# A nanobody against a Knr4/Smi1-like domain

The nanobody covers a surface of a Knr4/Smi1-like domain-containing protein where a helix with hydrophobic side chains lies beside short strands and acidic loops.

Target: MAHLALPPALAEVAALDFSSTSHGCDFEPYTKFESPEETTAWFRLYTGNDAADGSQFRIFGTTGAGDYIGFWLVQPEPEMPVTAQPVVYFGSEGELSVIARDLGDFLWMLANGSGPTEALEEPGRVTEPNEAFCAVAEKYAPGGGRATAEILAMAKKEYPGFARYVEELCR

Starting binder: DVQLVESGGGLVQPGGSLRLSCAASESISRIRLLAWYRQGPGEQRELVAVISSKGRTYYADSVKGRFTISRDNAKNMVYLLMSNLRPEDTAVYYCNRHRGMPWGQGTQVTVSS

Modelled complex:
């Protein structure tokens, strides 16, 4: 059985208060990864494909619109730790994107004051840095800070095939 | 943002039926997954049913075979047809995007003799 405990950095993010942000950080972290059974059931509904397997994803949060955020296990553990896997976004209206090359880049996106949806809709938006997320990002990804637009661009450059991969599974 | 307003709740006897409605303020045709949830007295909110944009469905075990979720994209409506109701189905029922927030006011269903 896969262990559902979040990596320490993400557990610290999950302990922070997201209950309402007027600064455009719409993200609701889980306290543990979604189970593979729940993720597969959702992925089959999402793609319309009863044969689809959701176990390559480790879902750790949602947005208010019901978008899903998780790791895409491009190489399985233990060869590649979950924190090094890309972070992906499944939009409630079908938007598909890789949003960070790894957990460190995702932490810095939050630190910049931008949630996943806000980043995708307006990556150049001027935001107010979030001090609590900055502390987490500096602790677990020191020296990795960069603009949200750059985080997204680097993720799409490194993992250009995510949207096509999911679309080819849709029925 | 899409507003989803629930209606159709009421008092019904065990074994009875109700159809809940959920009216959306704008088009739902692109929303991949829509859902009904419920929250009984002193309980946590639980997922009841999900319907995809192409009509695939999921039901919680507690309601499977008794409840039917449907959507009418042309009318921007989501429905929950509840049959063979039991006292344990008593709850406030909510319609939303699957995993979405915030929640509306919901509609009260009370199953009592």
């Amino acid at each position: 059985m896969a262990h559902l405990a979040l990596p320490p950095a993400l557990a610290e993010v999950a302990a922070l208060d997201f209950s309402s942000t007027s600064h455009g950080c719409d993200f609701e972290p889980y306290t543990k990864f979604e189970s593979p059974e729940e993720t597969t059931a959702w992925f089959r509904l999402y793609t319309g494909n009863d044969a689809a397997d959701g176990s390559q994803f480790r879902i750790f949060g949602t947005t208010g619109a019901g978008d899903y955020i998780g790791f895409w296990l491009v190489q399985p553990e233990p060869e590649m730790p979950v924190t090094a896997q890309p972070v992906v976004y499944f939009g409630s209206e079908g938007e598909l994107s890789v949003i960070a090359r790894d957990l460190g880049d995702f932490l810095w996106m939050l630190a910049n004051g931008s949630g996943p949806t806000e980043a995708l809709e307006e990556p150049g938006r001027v935001t107010e840095p979030n001090e609590a997320f900055c502390a987490v990002a500096e602790k677990y990804a020191p020296g990795g800070g960069r603009a949200t637009a750059e985080i997204l661009a680097m993720a799409k450059k490194e993992y250009p095939g995510f949207a096509r991969y999911v679309e080819e599974l849709c029925r | 943002d899409v507003q989803l307003v629930e209606s159709g709740g009421g008092l019904v006897q065990p074994g009875g039926s109700l159809r809940l409605s959920c009216a959306a303020s704008e088009s739902i045709s692109r929303i991949r997954l829509l859902a009904w949830y419920r929250q009984g007295p002193g309980e946590q909110r639980e997922l009841v049913a999900v319907i995809s944009s192409k009509g695939r469905t999921y039901y919680a075990d507690s309601v499977k075979g008794r409840f039917t979720i449907s959507r009418d994209n042309a009318k921007n409506m989501v429905y929950l047809l509840m049959s063979n109701l039991r006292p344990e189905d008593t709850a406030v029922y909510y319609c939303n995007r699957h995993r979405g927030m915030p929640w509306g006011q919901g509609t009260q269903v009370t199953v009592s003799s």

All structures and binding effects here are computational predictions, with no experimental measurement behind them. Numbering is sequential along each chain, not an antibody scheme. Each step mutates the binder, starting from the best design so far, and is compared with that design.

## The acidic loops and their neighbors

Step 1 combines I31→S in CDR1 with M101→R in CDR3, and the substitutions enhance predicted affinity. Position 31 only grazes the target with either residue. R101 retains methionine's packing on target E28 and its backbone hydrogen bond with G64, and adds salt bridges to D26 and E28 and a hydrogen bond to the T63 backbone. This charge match plausibly explains the gain, although the mutations are not tested separately. Both carry forward.

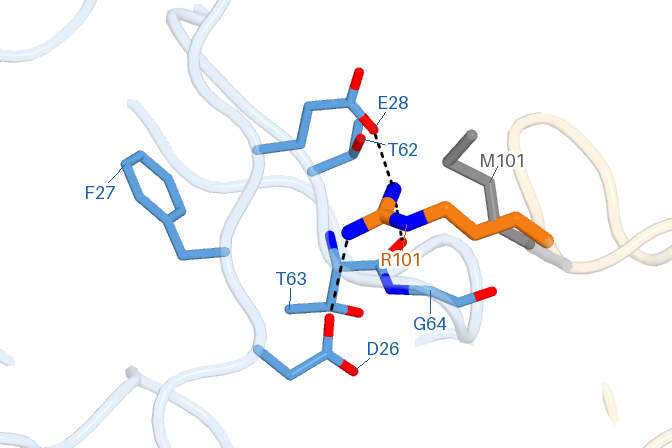
M101→R near target D26, E28, T63 and G64, with the old side chain gray, the new one orange and target residues blue. The close-ups each come from a single predicted structure, whose polar contacts are dashed; the text counts only contacts that most of the models share.

In step 2, under R30→S in CDR1 and R97→V in CDR3, computed affinity moves sharply downward. S30 replaces a salt bridge to target E93 with a hydrogen bond. V97 still rests on target A65 but cannot make arginine's hydrogen bond to the G64 backbone. Either loss could matter, and both arginines stay.

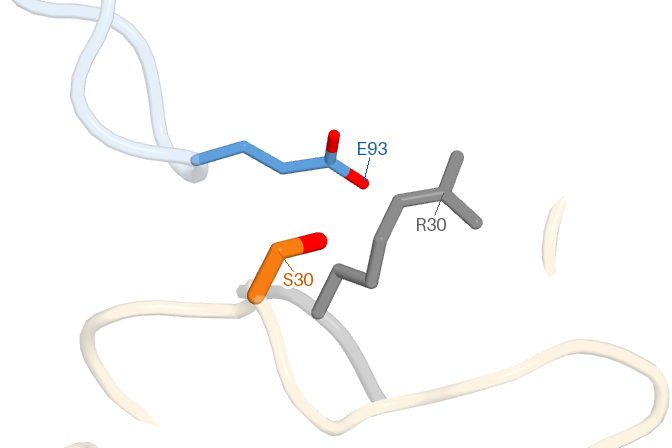
R30→S beside target E93.

In step 3, the L33→Q and R97→E changes seem to hurt predicted binding badly. The variant has no reliable pose, so its contacts are unknown. Glutamine puts a polar group where CDR1 meets the hydrophobic target L45, and glutamate brings negative charge toward an acidic surface. Neither is kept.

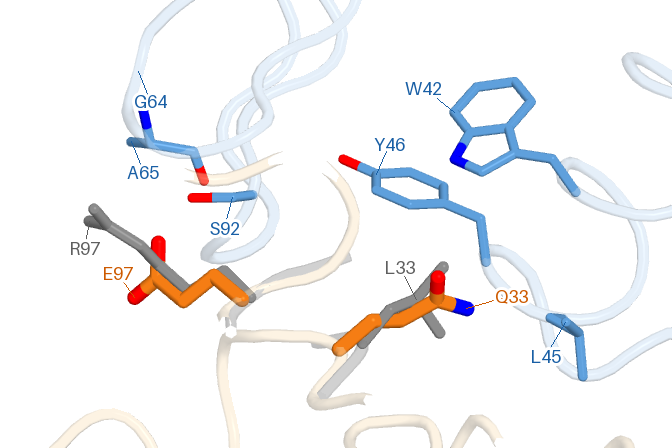
L33→Q and R97→E laid onto the earlier pose, near target W42, L45, Y46, G64 and A65.

The step 4 variant, R30→S with V50→T in CDR2, probably binds far worse in the model. Its placement is also uncertain. It gives up the arginine that pairs with target E93 and puts a hydroxyl where valine lay against L45, which may carry a desolvation cost. It is set aside.

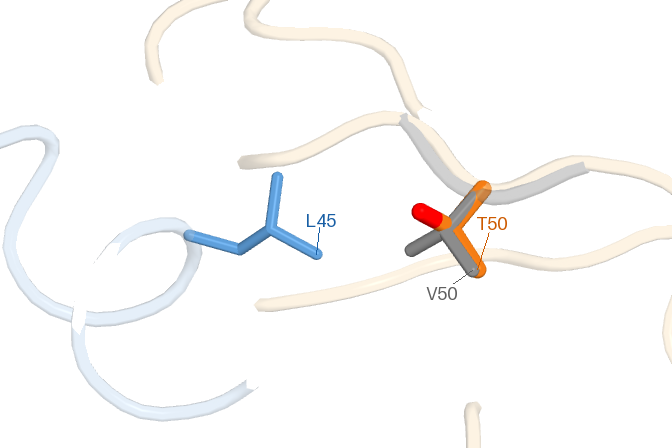
V50→T laid onto the earlier pose, beside target L45.

Step 5 makes R99→M and R101→K in CDR3, and is predicted to impair binding severely, with no dependable pose. Methionine cannot reproduce R99's salt bridge to target E34 or its hydrogen bond to Y68. Lysine keeps the charge at 101 but offers fewer hydrogen-bond donors. The pairing leaves lysine's own effect unknown, and both are dropped.

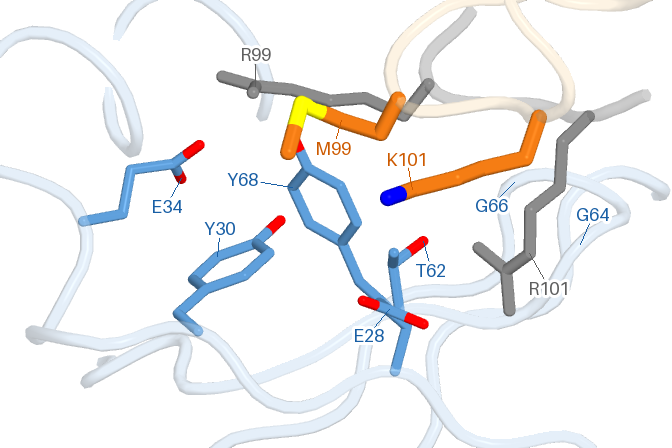
R99→M and R101→K near target E28, E34, G64 and Y68.

## The surface around target L45 and Y46

In step 6, the R32→I and R56→S substitutions enhance modelled affinity. In CDR1, I32 loses a hydrogen bond to the target Y46 backbone and contact with G94, but packs against Y46 and E93 and keeps the backbone bond with S92. In CDR2, S56 gives up contact with target G48 and a salt bridge to D50. A compact hydrophobic residue may suit Y46, though the contacts do not readily explain the gain. Both mutations carry forward.

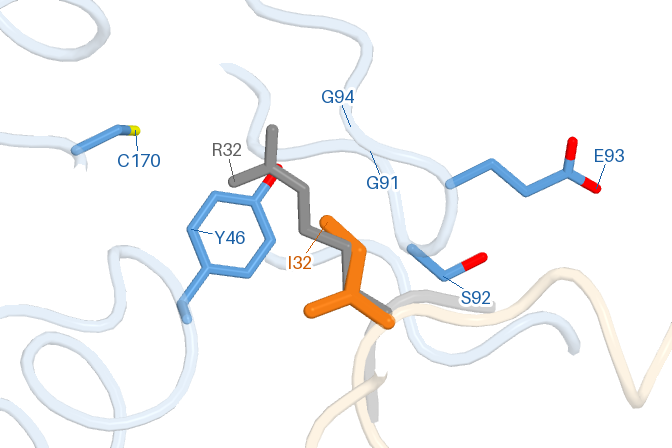
R32→I among target Y46, S92, E93 and G94.

In step 7, under S31→T and I32→M, predicted affinity moves downward. Position 31 remains peripheral, while M32 adds packing on target S92 and G94. Touching more residues does not bring a better result, perhaps because flexible methionine costs more to immobilize. S31 and I32 remain.

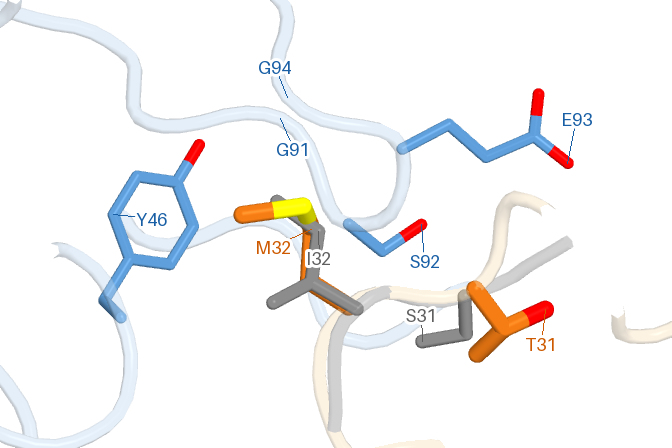
I32→M and S31→T near target Y46, S92, E93 and G94.

In step 8, the L33→W, V50→H and R99→A changes seem to hurt computed binding greatly, and no trustworthy pose emerges. Rings replace two aliphatic residues that meet target L45, possibly crowding it. Alanine also removes the charge that by now pairs with both target E34 and E38. None is retained.

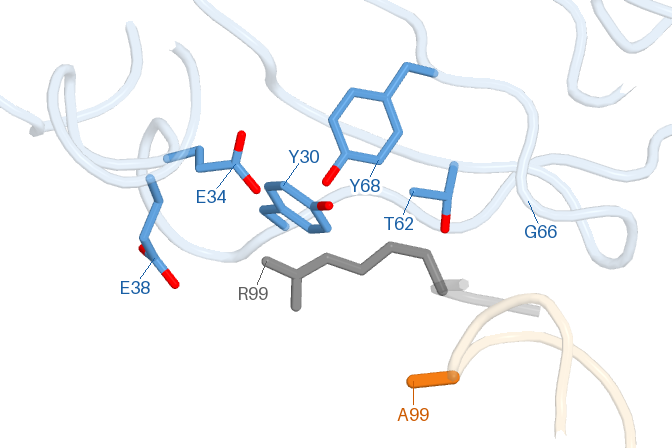
R99→A laid onto the earlier pose, near target E34, E38 and Y68.

The step 9 variant, with I32→L, S52→N in CDR2 and G100→N in CDR3, is expected to bind much worse. L32 adds contact with target S92 and G94, and N52 and N100, replacing residues that hardly reached the target, hydrogen-bond to the L45 and A65 backbones, respectively. These contacts do not explain the loss, though replacing glycine could strain CDR3. The variant is discarded.

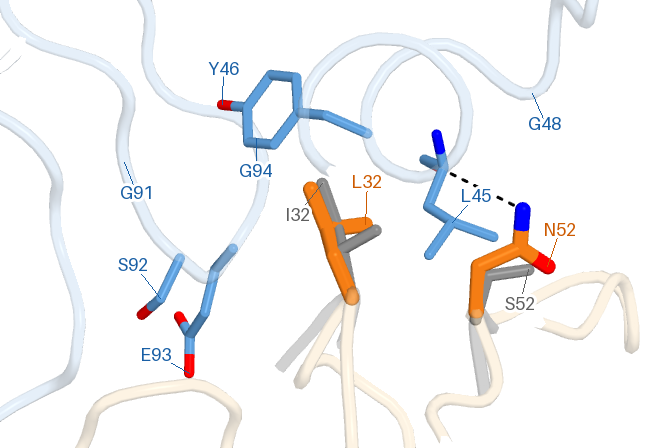
I32→L and S52→N near target L45, Y46, S92 and E93.

## The CDR3 contacts and the flanking sites

Step 10 pairs Y58→V in CDR2 with R101→S, which impairs predicted binding. V58 still touches target L45. S101 keeps the backbone bond with G64, but has only a hydrogen bond to E28 in place of salt bridges to D26 and E28. The lost charge is a likely cause, although the smaller side chain at 58 may contribute. Neither is kept.

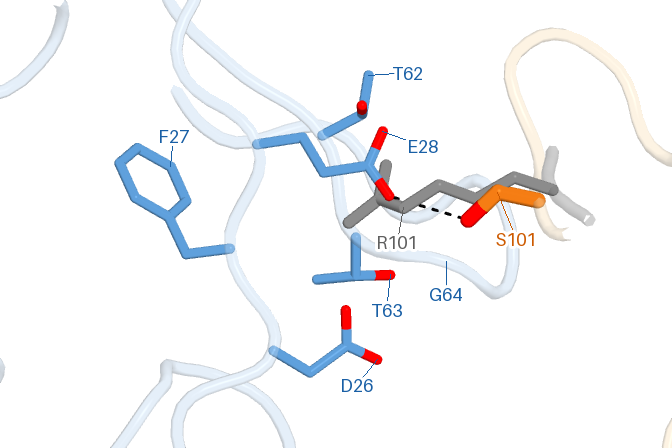
R101→S near target D26, E28 and G64.

In step 11, the S31→Y, R99→W and R101→W substitutions greatly reduce computed affinity. Y31 reaches target E93, W99 lies against Y68, and W101 spreads over F27, E28 and T62 to G64. However, the salt bridges to D26, E28, E34 and E38 all disappear, suggesting that aromatic bulk cannot replace charge here. All three are rejected.

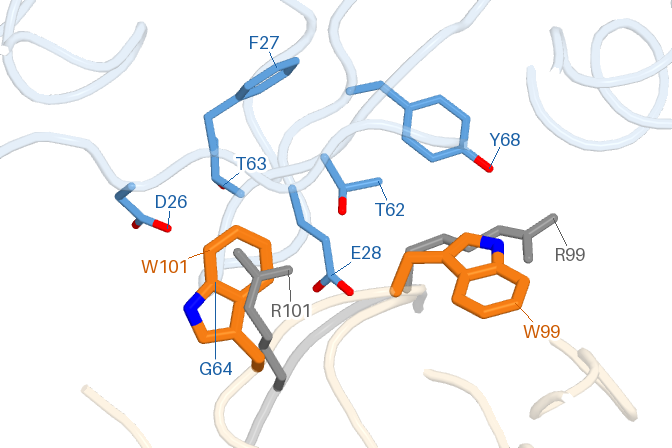
R101→W and R99→W near target D26, F27, E28, G64 and Y68.

In step 12, under R30→G and V50→P, modelled affinity moves downward. P50 preserves contact with target L45, though proline may disturb the binder's backbone. G30 loses both the packing and the salt bridge with E93, consistent with a role for arginine there. The best design so far is unchanged.

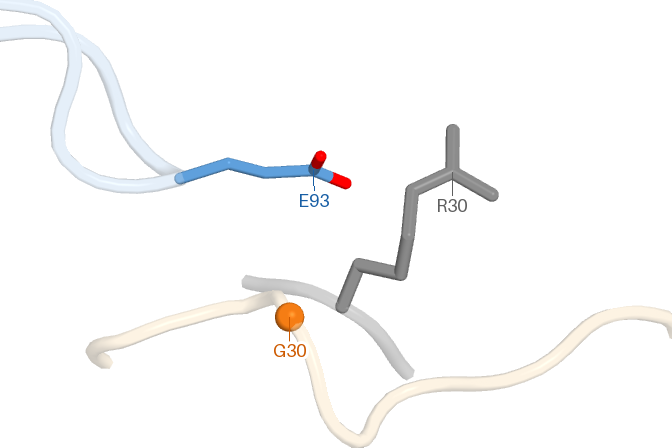
R30→G beside target E93.

In step 13, the S56→Y, H98→Y and R99→K changes seem to help predicted binding. Y56 reaches target G48, resting on it and hydrogen-bonding to its backbone. In CDR3, Y98 packs against target W42, which histidine only brushed. K99 loses the hydrogen bond to Y68 but retains the packing there and both salt bridges, to E34 and E38. The gain may come from adding aromatic contact while preserving charge. All three carry forward.

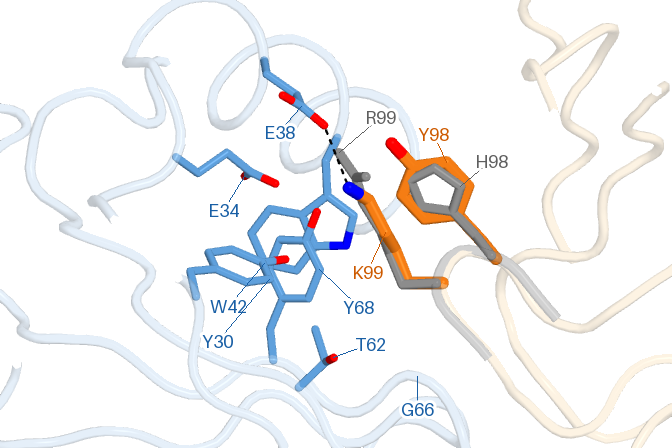
R99→K and H98→Y near target E34, E38, W42 and Y68.

The step 14 variant, I32→N with G100→H and R101→L, probably binds far worse by computation and cannot be placed reliably. It swaps the hydrophobic partner of target Y46 for a polar one, adds bulk at a glycine near G64 to G66, and removes the charge facing D26 and E28. Any of these could be responsible, and none is kept.

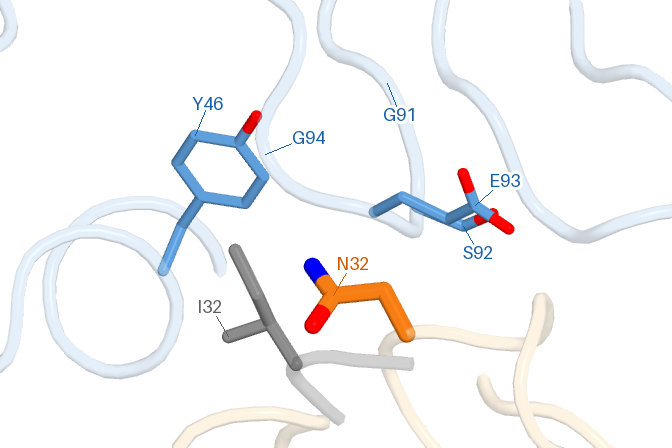
I32→N near target Y46, S92 and E93.

Step 15 brings together S31→G, Y56→F and K99→G, and is predicted to impair binding greatly. Position 31 still makes little contact. F56 stays against target G48 but lacks the hydroxyl for the hydrogen bond. G99 forfeits the salt bridges to E34 and E38 and the packing on Y68, plausibly the largest cost. The variant is dropped.

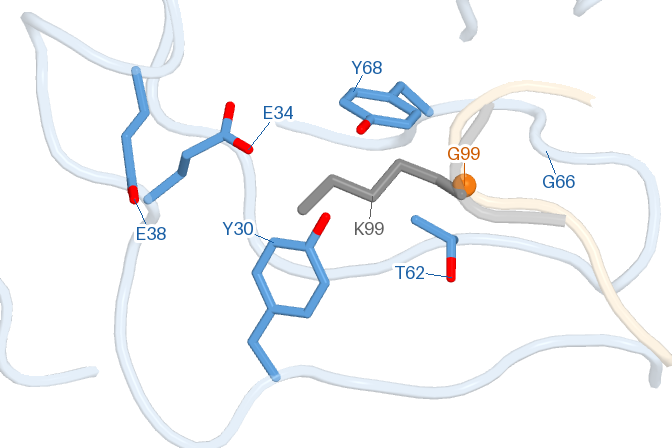
K99→G near target E34, E38 and Y68.

In step 16, the R30→K, S31→T and L33→I substitutions in CDR1 reduce predicted affinity. K30 touches target E93 without forming arginine's salt bridge, T31 stays marginal, and I33 contacts Y46 as well as L45. Keeping the charge at 30 may therefore be insufficient without arginine's geometry. These mutations are not adopted.

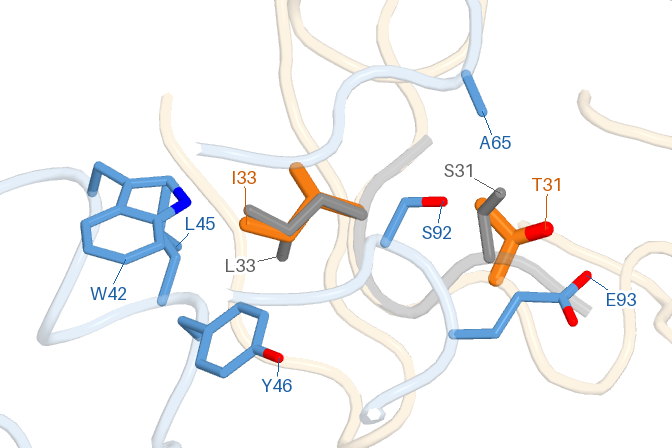
L33→I and S31→T near target L45, Y46, S92 and E93.

## The whole interface

The best design overall comes from step 13. Relative to the start it carries I31→S, R32→I, R56→Y, H98→Y, R99→K and M101→R, and it has a confidently modelled interface and far better predicted binding.

Final binder: DVQLVESGGGLVQPGGSLRLSCAASESISRSILLAWYRQGPGEQRELVAVISSKGYTYYADSVKGRFTISRDNAKNMVYLLMSNLRPEDTAVYYCNRYKGRPWGQGTQVTVSS

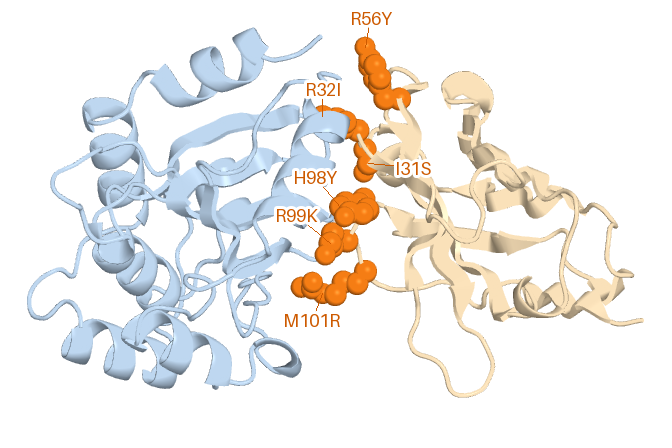
The final complex, with the target pale blue, the binder pale orange and side chains that differ from the start as orange spheres.

The predictions favor positive charge matched to particular target acids: binder R101 for D26 and E28, lysine or arginine at 99 for E34 and E38, and R30 for E93. They also favor keeping binder R97, which hydrogen-bonds to the target G64 backbone.

Along the helix, the favored arrangement places binder L33, V50 and Y58 around target L45, I32 against Y46 and Y98 against W42. At the margin, binder Y56 and K54 bond to the backbones of target G48 and R171, respectively.

Because every step changes several residues, these preferences are inferences. The predictions argue against neutralizing the basic residues at 30, 97, 99 and 101, placing polar groups at 32, 33 or 50, enlarging G100, and trading salt bridges for broader packing.